# Mutating a minibinder against a Bacillus integrase

Our target was a site-specific integrase from an unclassified Bacillus, or possibly one domain of it.

Target sequence: MFLEKLFPHDKKLSIHTVKAYRSDAKTLLSFLTDHSLSFRDIGFPEVKAYNKFIKEKHPAKSSIRKLEVFRRVLDFGYETQFYKAHLSTWISKPISKKG

Starting binder sequence: SDEEYYIILKIVFEVLSEKNLSEFFEPAANLLIEIVEMKNPKVKKLAKKVVKKLKKNPKKIYVFFKKMKALKAAVKKGDDKKVEEILEKIIKEL

Co-folded model of the target and the binder:
């Protein structure tokens, strides 16, 4: 199994940044649990539902970060062939400043 | 960066559980087993070398991931030469 050594230590991230990412992961886990979903159950409808849920329940800044975390999980699943579809394409782009 | 991407994934999977993380790797493990079981001695030798190198440095599994789609397609077609080429490219980066 890959558990012990797959990811480097994160000594460059501040404790505040780590705490924020943990919160984002907990939000995703709570959503899946509340909807009786596993990661293998996630398809385009579930991605759309999570995107809507996050945007409706959280301020724009927090929504951007939470959706970024979700995107990275989906992209990892696509990269590993766990998901056959590129599910992250349904995630709305972050609000950006345009001059 | 690649390093920050994997750090974020580590944090996330600490929350989501190791079981979920291990399931994401099942396709890679299954493909490697399938390749090792091919009846081509050169392919088998290359695949075993990939496995040996990955056991020494598991975090380099991302090199394998980047080639998985092409590798799986070549295996499905029985294109032994393409499988050899892809495995040799993977070994070069490991």
């Amino acid at each position: 199994m890959f558990l012990e050594k797959l990811f480097p230590h994160d000594k460059k991230l501040s404790i505040h940044t780590v705490k924020a990412y943990r919160s984002d992961a907990k939000t995703l886990l709570s959503f899946l649990t509340d909807h009786s979903l596993s990661f293998r159950d996630i398809g385009f409808p579930e991605v759309k539902a999570y995107n809507k849920f996050i945007k409706e329940k959280h301020p724009a800044k927090s929504s951007i970060r939470k959706l970024e975390v979700f995107r990275r999980v989906l992209d990892f699943g696509y990269e590993t062939q766990f998901y056959k579809a590129h599910l992250s394409t349904w995630i709305s782009k972050p609000i950006s400043k345009k001059g | 960066s690649d390093e920050e991407y994997y750090i974020i994934l580590k944090i996330v999977f600490e929350v989501l559980s190791e079981k979920n993380l291990s399931e994401f790797f099942e396709p890679a493990a299954n493909l490697l087993i399938e390749i090792v079981e091919m009846k081509n001695p050169k392919v088998k030798k290359l695949a075993k070398k990939v496995v040996k190198k990955l056991k020494k440095n598991p975090k380099k599994i991302y090199v394998f991931f980047k080639k998985m789609k092409a590798l799986k397609a070549a295996v499905k077609k029985g294109d032994d030469k393409k499988v050899e080429e892809i495995l040799e490219k993977i070994i070069k980066e490991l």

All structures and changes in binding were computed predictions, and none was checked by experiment.

## Variant 1

We begin with Glu18Asp, Ser22Thr and Phe65Lys, which made predicted binding far weaker. In the starting design, our first template, Phe65 lay against target Glu79 and Thr80, and Glu18 touched target Leu3. The variant could not be placed reliably, but lysine may have been a poor substitute for a flat aromatic surface.

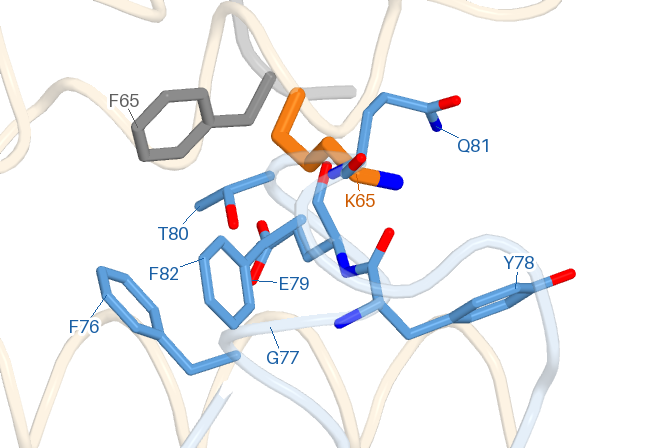
Phe65Lys overlaid on the template's pose, with the old side chain gray, the new orange, and target residues, including Glu79 and Thr80, blue. In every panel, a dashed line is a polar contact in that particular model; only those that persist from model to model count as bonds in the text.

## Variant 2

With Glu4Ser, Phe25Tyr and Phe65Tyr, predicted affinity decreased sharply. Binder Phe25 had rested on target Leu6 and Phe76, greasy neighbors that might tolerate a hydroxyl poorly. No dependable complex emerged, so we cannot single out a mutation.

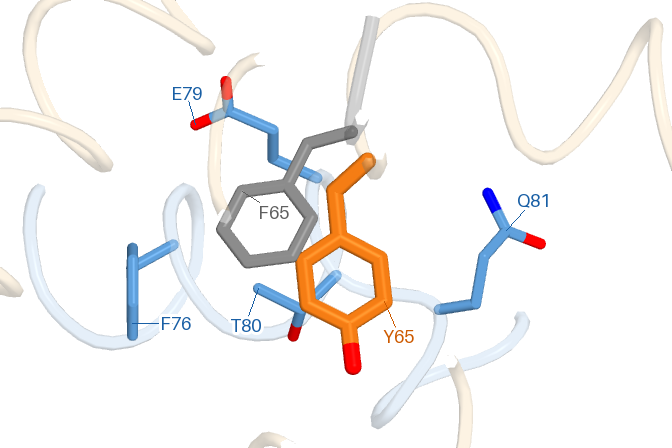
Phe65Tyr overlaid on the template's pose, near target Phe76, Glu79 and Thr80.

## Variant 3

Ile7Thr, Glu18Lys and Phe24Trp gave a far poorer predicted binder. The template's Phe24 nestled among target Phe39, Phe76, Gly77, Phe82 and Tyr83. Tryptophan was perhaps too large for that aromatic cluster, although the variant's placement was uncertain.

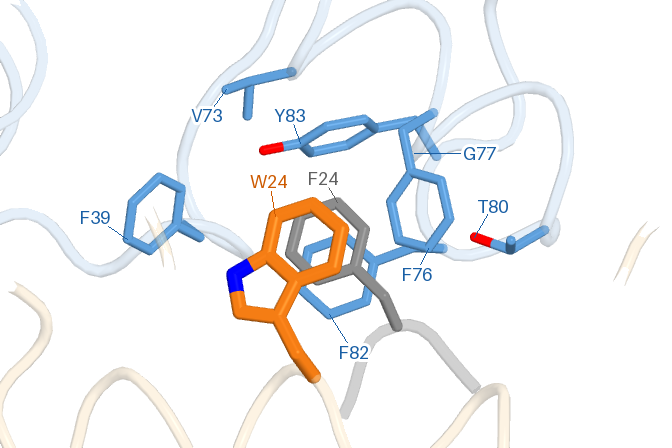
Phe24Trp among target Phe39, Phe76, Phe82 and Tyr83.

## Variant 4

Glu3Met, Ile7His and Lys59Leu were predicted to impair binding severely. Of these binder positions, only Ile7 had made firm contact, with target His9 and Leu13. A polar ring may have spoiled that packing, but there was no trustworthy arrangement to inspect.

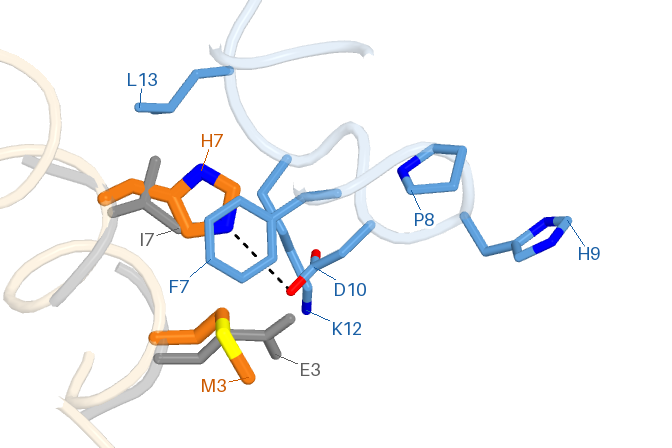
Ile7His and Glu3Met near target His9, Lys12 and Leu13.

## Variant 5

Pairing Ile7Thr with Leu9Phe also left predicted binding far weaker. Binder Leu9 had touched target Phe7 and Phe76. The new contacts were unresolved; possibly a ring crowded those residues while threonine offered target Leu13 less hydrophobic surface.

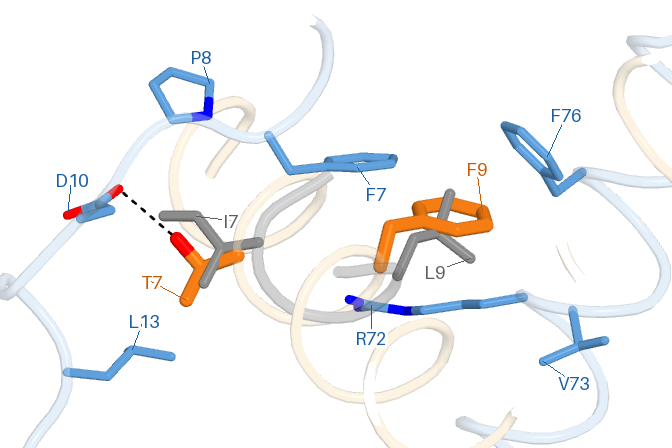
Leu9Phe and Ile7Thr near target Phe7, Leu13 and Phe76.

## Variant 6

The variant carrying Ile11Phe, Val12Arg and Pro27Met was expected to be a much weaker binder. Binder Ile11 had met target Val18, Tyr21 and Arg22, and binder Val12 had met target Ala25. Extra bulk and a buried charge could explain why no convincing complex appeared.

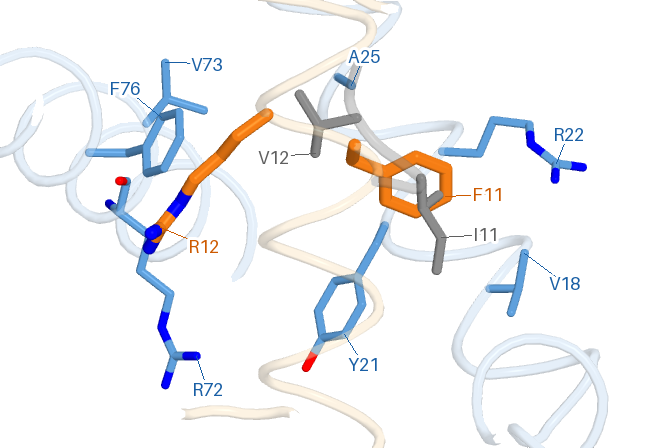
Ile11Phe and Val12Arg facing target Tyr21, Arg22, Ala25 and Val73.

## Variant 7

Predicted affinity decreased steeply with Leu21Tyr, Ser22Glu and Phe25Leu. Binder Leu21 and Phe25 had shared target Leu6 and Phe76. Enlarging one while shrinking the other may have upset their fit, though the variant's geometry remained doubtful.

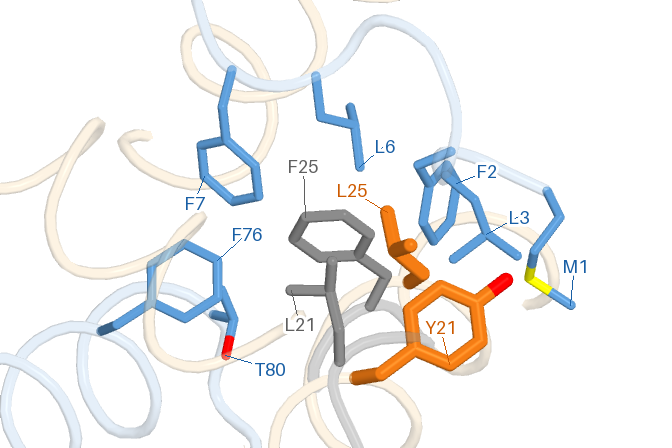
Leu21Tyr and Phe25Leu overlaid on the template's pose, near target Leu6, Phe7 and Phe76.

## Variant 8

Leu16Ala, Glu23Lys and Lys69Ser produced a much poorer predicted binder. Binder Leu16 had covered target Leu29 and Phe39, and binder Glu23 had formed a salt bridge with target Arg40. Lost packing and charge repulsion were plausible causes, but no reliable structure supported either.

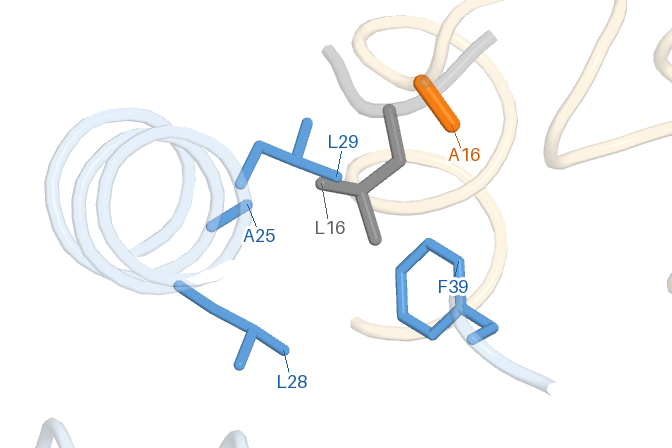
Leu16Ala beside target Leu29 and Phe39.

## Variant 9

Asn20Asp, Pro27Ala and Lys67Tyr were predicted to improve binding, and this variant became the template. Binder Pro27 had touched target Gln81, whereas alanine met Phe82. Binder Asp20 stayed against target Phe39, and position 67 still had no steady partner.

The binder shifted, bringing its Val15, Glu23 and Leu31 onto target Leu29, Phe82 and Thr80, respectively, while its Tyr6 and Leu9 left target Phe7. Removing proline may have let helix 2 settle differently, though that mutation was never tested alone.

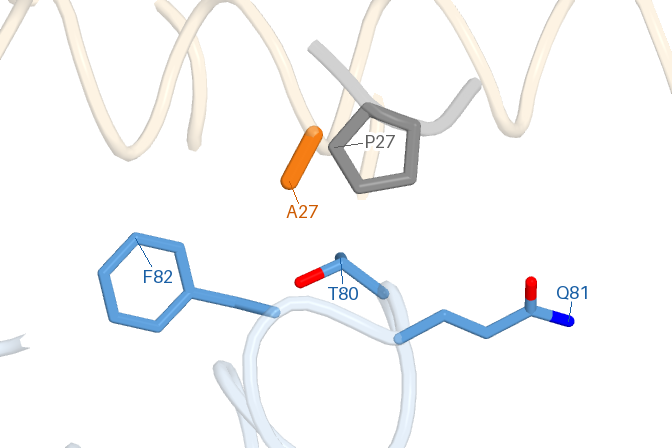
Pro27Ala beside target Thr80, Gln81 and Phe82.

## Variant 10

Ile11Val and Phe13Leu made predicted binding weaker than the new template's. Valine kept target Tyr21 and Arg22 but lost Val18, and leucine gave up phenylalanine's contact with target Phe76. The smaller side chains apparently cost more than binder Val15 gained by reaching target Lys26.

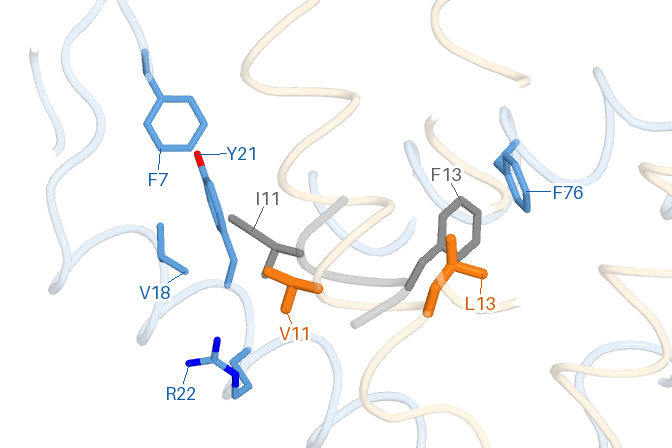
Ile11Val and Phe13Leu near target Val18, Tyr21, Arg22 and Phe76.

## Variant 11

With Leu9Ile, Glu23Leu and Glu34Leu, predicted affinity decreased greatly. Locally, little looked amiss: binder Ile9 added target Val73, and binder Leu23 kept target Phe82. But the binder moved, and its Ala27, Leu31 and Ile61 lost target Phe82, Thr80 and Phe76, respectively. Those losses probably outweighed a new salt bridge from binder Glu26 to target Arg40.

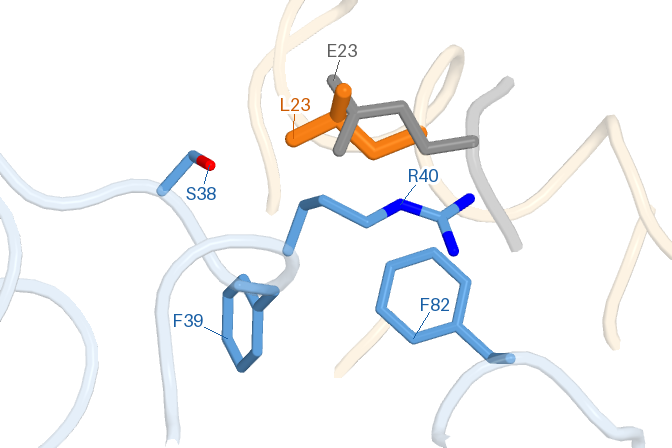
Glu23Leu near target Phe39, Arg40 and Phe82.

## Variant 12

Leu9Tyr, Ala27Val and Lys72Thr were predicted to impair binding heavily. Binder Leu9 and Ala27 had sat against target Phe76 and Phe82, respectively. Both replacements were larger, and valine favors helices less than alanine does. Crowding was a reasonable guess, since the complex was too uncertain to read.

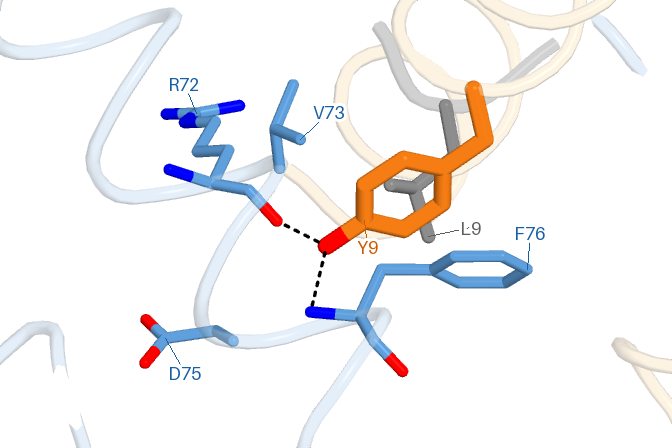
Leu9Tyr near target Arg72, Val73 and Phe76.

## Variant 13

Glu4His, Glu23Pro and Glu34Pro yielded a far poorer predicted binder. Binder Glu4 had hydrogen-bonded to target Tyr21, and binder Glu23 had leaned on target Phe82. Proline cannot donate a backbone hydrogen bond, so two of them probably disrupted helix 2. The variant found no clear position on the target.

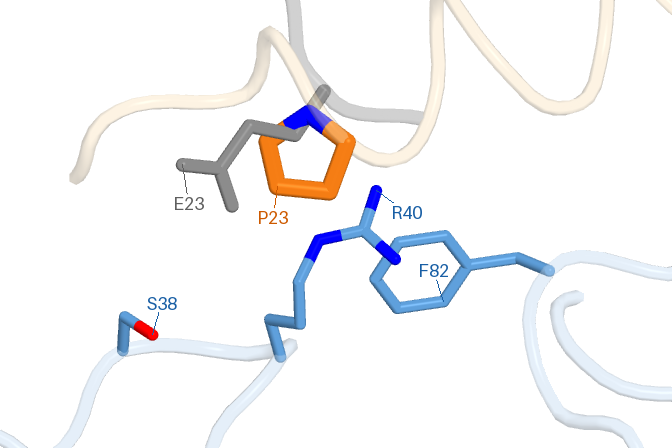
Glu23Pro near target Ser38, Arg40 and Phe82.

## Variant 14

With Lys10Arg, Leu16Ile and Phe65Tyr, predicted affinity increased, and all three entered the template. Binder Tyr65 retained the ring's contacts with target Phe76 and Glu79, lost Thr80, and added a hydrogen bond to Glu79. Binder Ile16 kept target Phe39, binder Leu9 gained target Val73, and position 10 remained without a stable contact.

The hydrogen bond was a tempting explanation. Yet variant 2 also carried Phe65Tyr, so any benefit presumably depended on the template or the accompanying mutations.

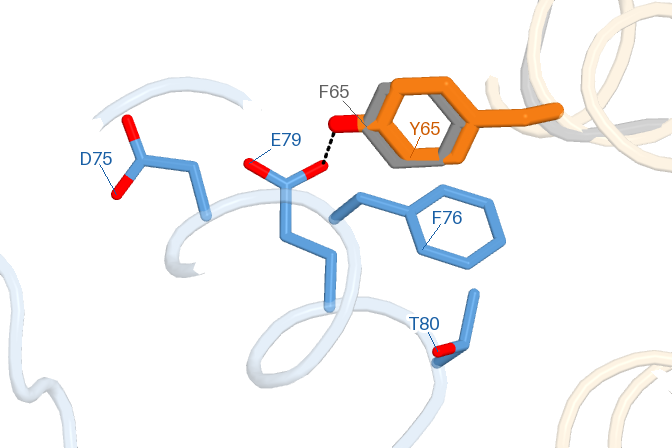
Phe65Tyr beside target Phe76, Glu79 and Thr80.

## Variant 15

Glu4Arg and Leu9Ile gave weaker predicted binding. Arginine preserved the hydrogen bond to target Tyr21 but lost target Leu13. Isoleucine held target Val73 and Phe76 but lost Arg72. Either loss of packing could have mattered.

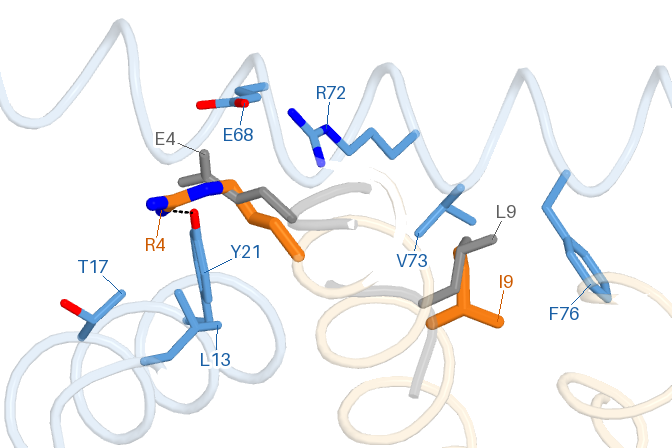
Glu4Arg and Leu9Ile near target Leu13, Tyr21, Arg72 and Phe76.

## Variant 16

The Ile8Phe and Leu31Met variant was expected to be a far weaker binder. Phenylalanine met the same target residues as isoleucine, Tyr21, Val69 and Arg72, while methionine added target Gln81 to Thr80. These contacts did not explain the result. A possible clue lay elsewhere, as binder Tyr65 lost both its packing and its hydrogen bond with target Glu79.

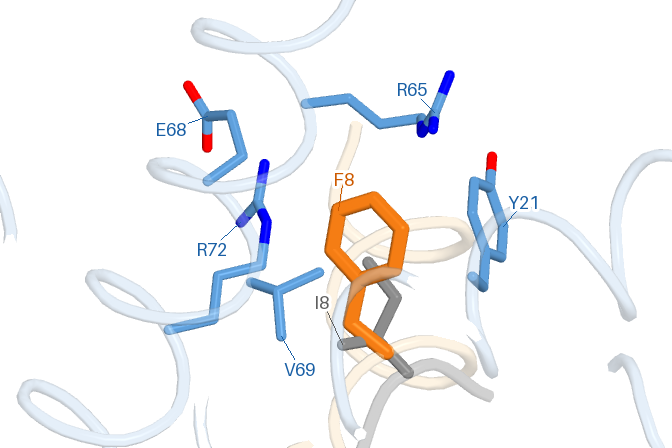
Ile8Phe among target Tyr21, Val69 and Arg72.

## Variant 17

Tyr5Lys and Val15Leu made a better predicted binder, which became the template. Lysine lay against target Arg72, as tyrosine had, suggesting that a ring was unnecessary there. Binder position 15 traded target Arg22 for Lys26. Leucine's longer reach and preference for helices may have helped, even though binder Ile11 lost target Val18.

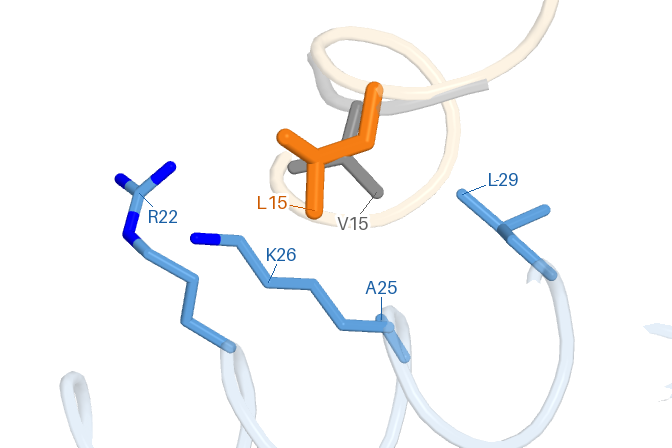
Val15Leu near target Arg22, Ala25, Lys26 and Leu29.

## Variant 18

Val12Trp and Lys92Phe decreased predicted affinity dramatically. Valine had touched only target Val73, while tryptophan also reached Phe39, Phe76, Gly77 and Phe82. Binder position 92 stayed out of the interface.

Why didn't the extra contact help? The large ring may have acted as a wedge: binder Leu9 lost target Val73, binder Ile16 lost target Leu29, and binder Asp20 lost its hydrogen bond to the backbone of target Phe39.

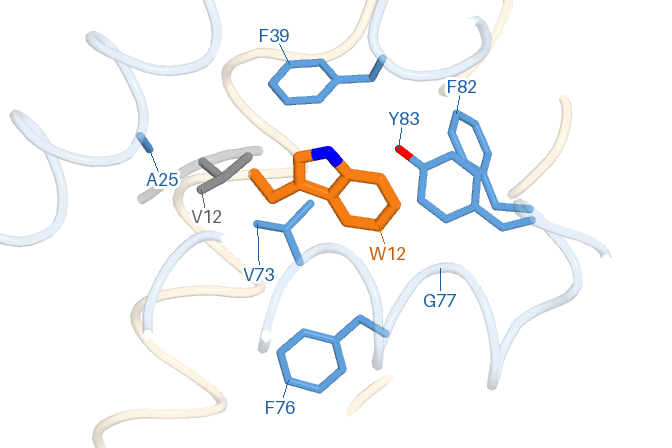
Val12Trp among target Phe39, Val73, Phe76 and Phe82.

## Variant 19

Glu23Gln, Ala27Gly and Ile61Lys were predicted to impair binding greatly. Each removed something: glutamine the salt bridge to target Arg40, glycine the contact with target Phe82, and lysine the contact with target Phe76. Binder Glu26 picked up Arg40, apparently without making up the difference.

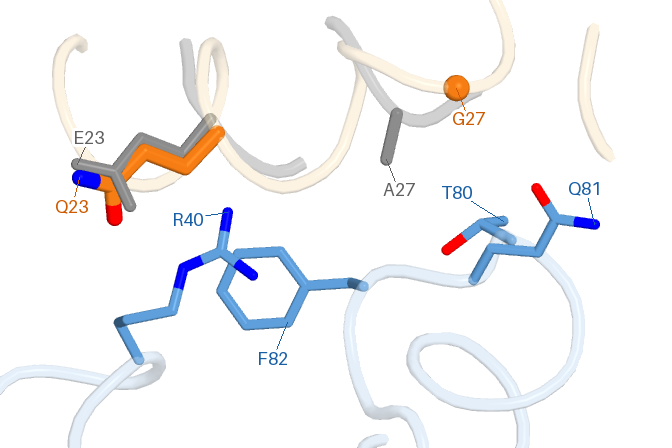
Glu23Gln and Ala27Gly near target Arg40, Thr80 and Phe82.

## The resulting design

Variant 17 was the best overall, with far stronger predicted binding than the start. It carried Tyr5Lys, Lys10Arg, Val15Leu, Leu16Ile, Asn20Asp, Pro27Ala, Phe65Tyr and Lys67Tyr, and its interface was modelled with confidence.

Final sequence: SDEEKYIILRIVFELISEKDLSEFFEAAANLLIEIVEMKNPKVKKLAKKVVKKLKKNPKKIYVFYKYMKALKAAVKKGDDKKVEEILEKIIKEL

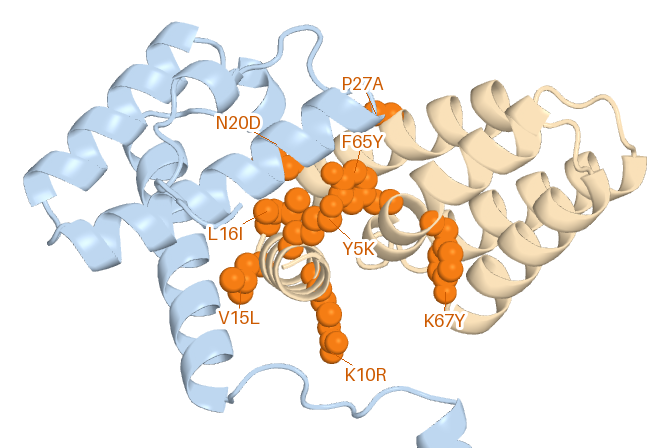
The final complex, with the target pale blue, the binder pale orange and mutated side chains as orange spheres.

## What this target wanted

The predictions favored hydrophobic cover for target Phe39, Phe76 and Phe82. Binder Phe24 touched all three, supported by Leu9, Phe13, Ile16, Ile61 and a small Ala27. Along helix 1, they favored aliphatic side chains, with binder Ile8 and Ile11 on target Tyr21, Val12 on target Val73, and Leu15 on target Lys26.

Around that core, the favored design paired binder Glu3, Glu14 and Glu23 with target Lys12, Arg22 and Arg40. Its Glu4, Asp20 and Tyr65 hydrogen-bonded to target Tyr21, the Phe39 backbone and Glu79, respectively.

Mutations always came in groups, so lessons about single positions remain inferences. Still, the predictions argued against aromatic rings at binder positions 8, 9 and 12, tryptophan at 24, smaller side chains at 11 and 13, prolines in helix 2, lysine at 61, and losing the negative charge at 23.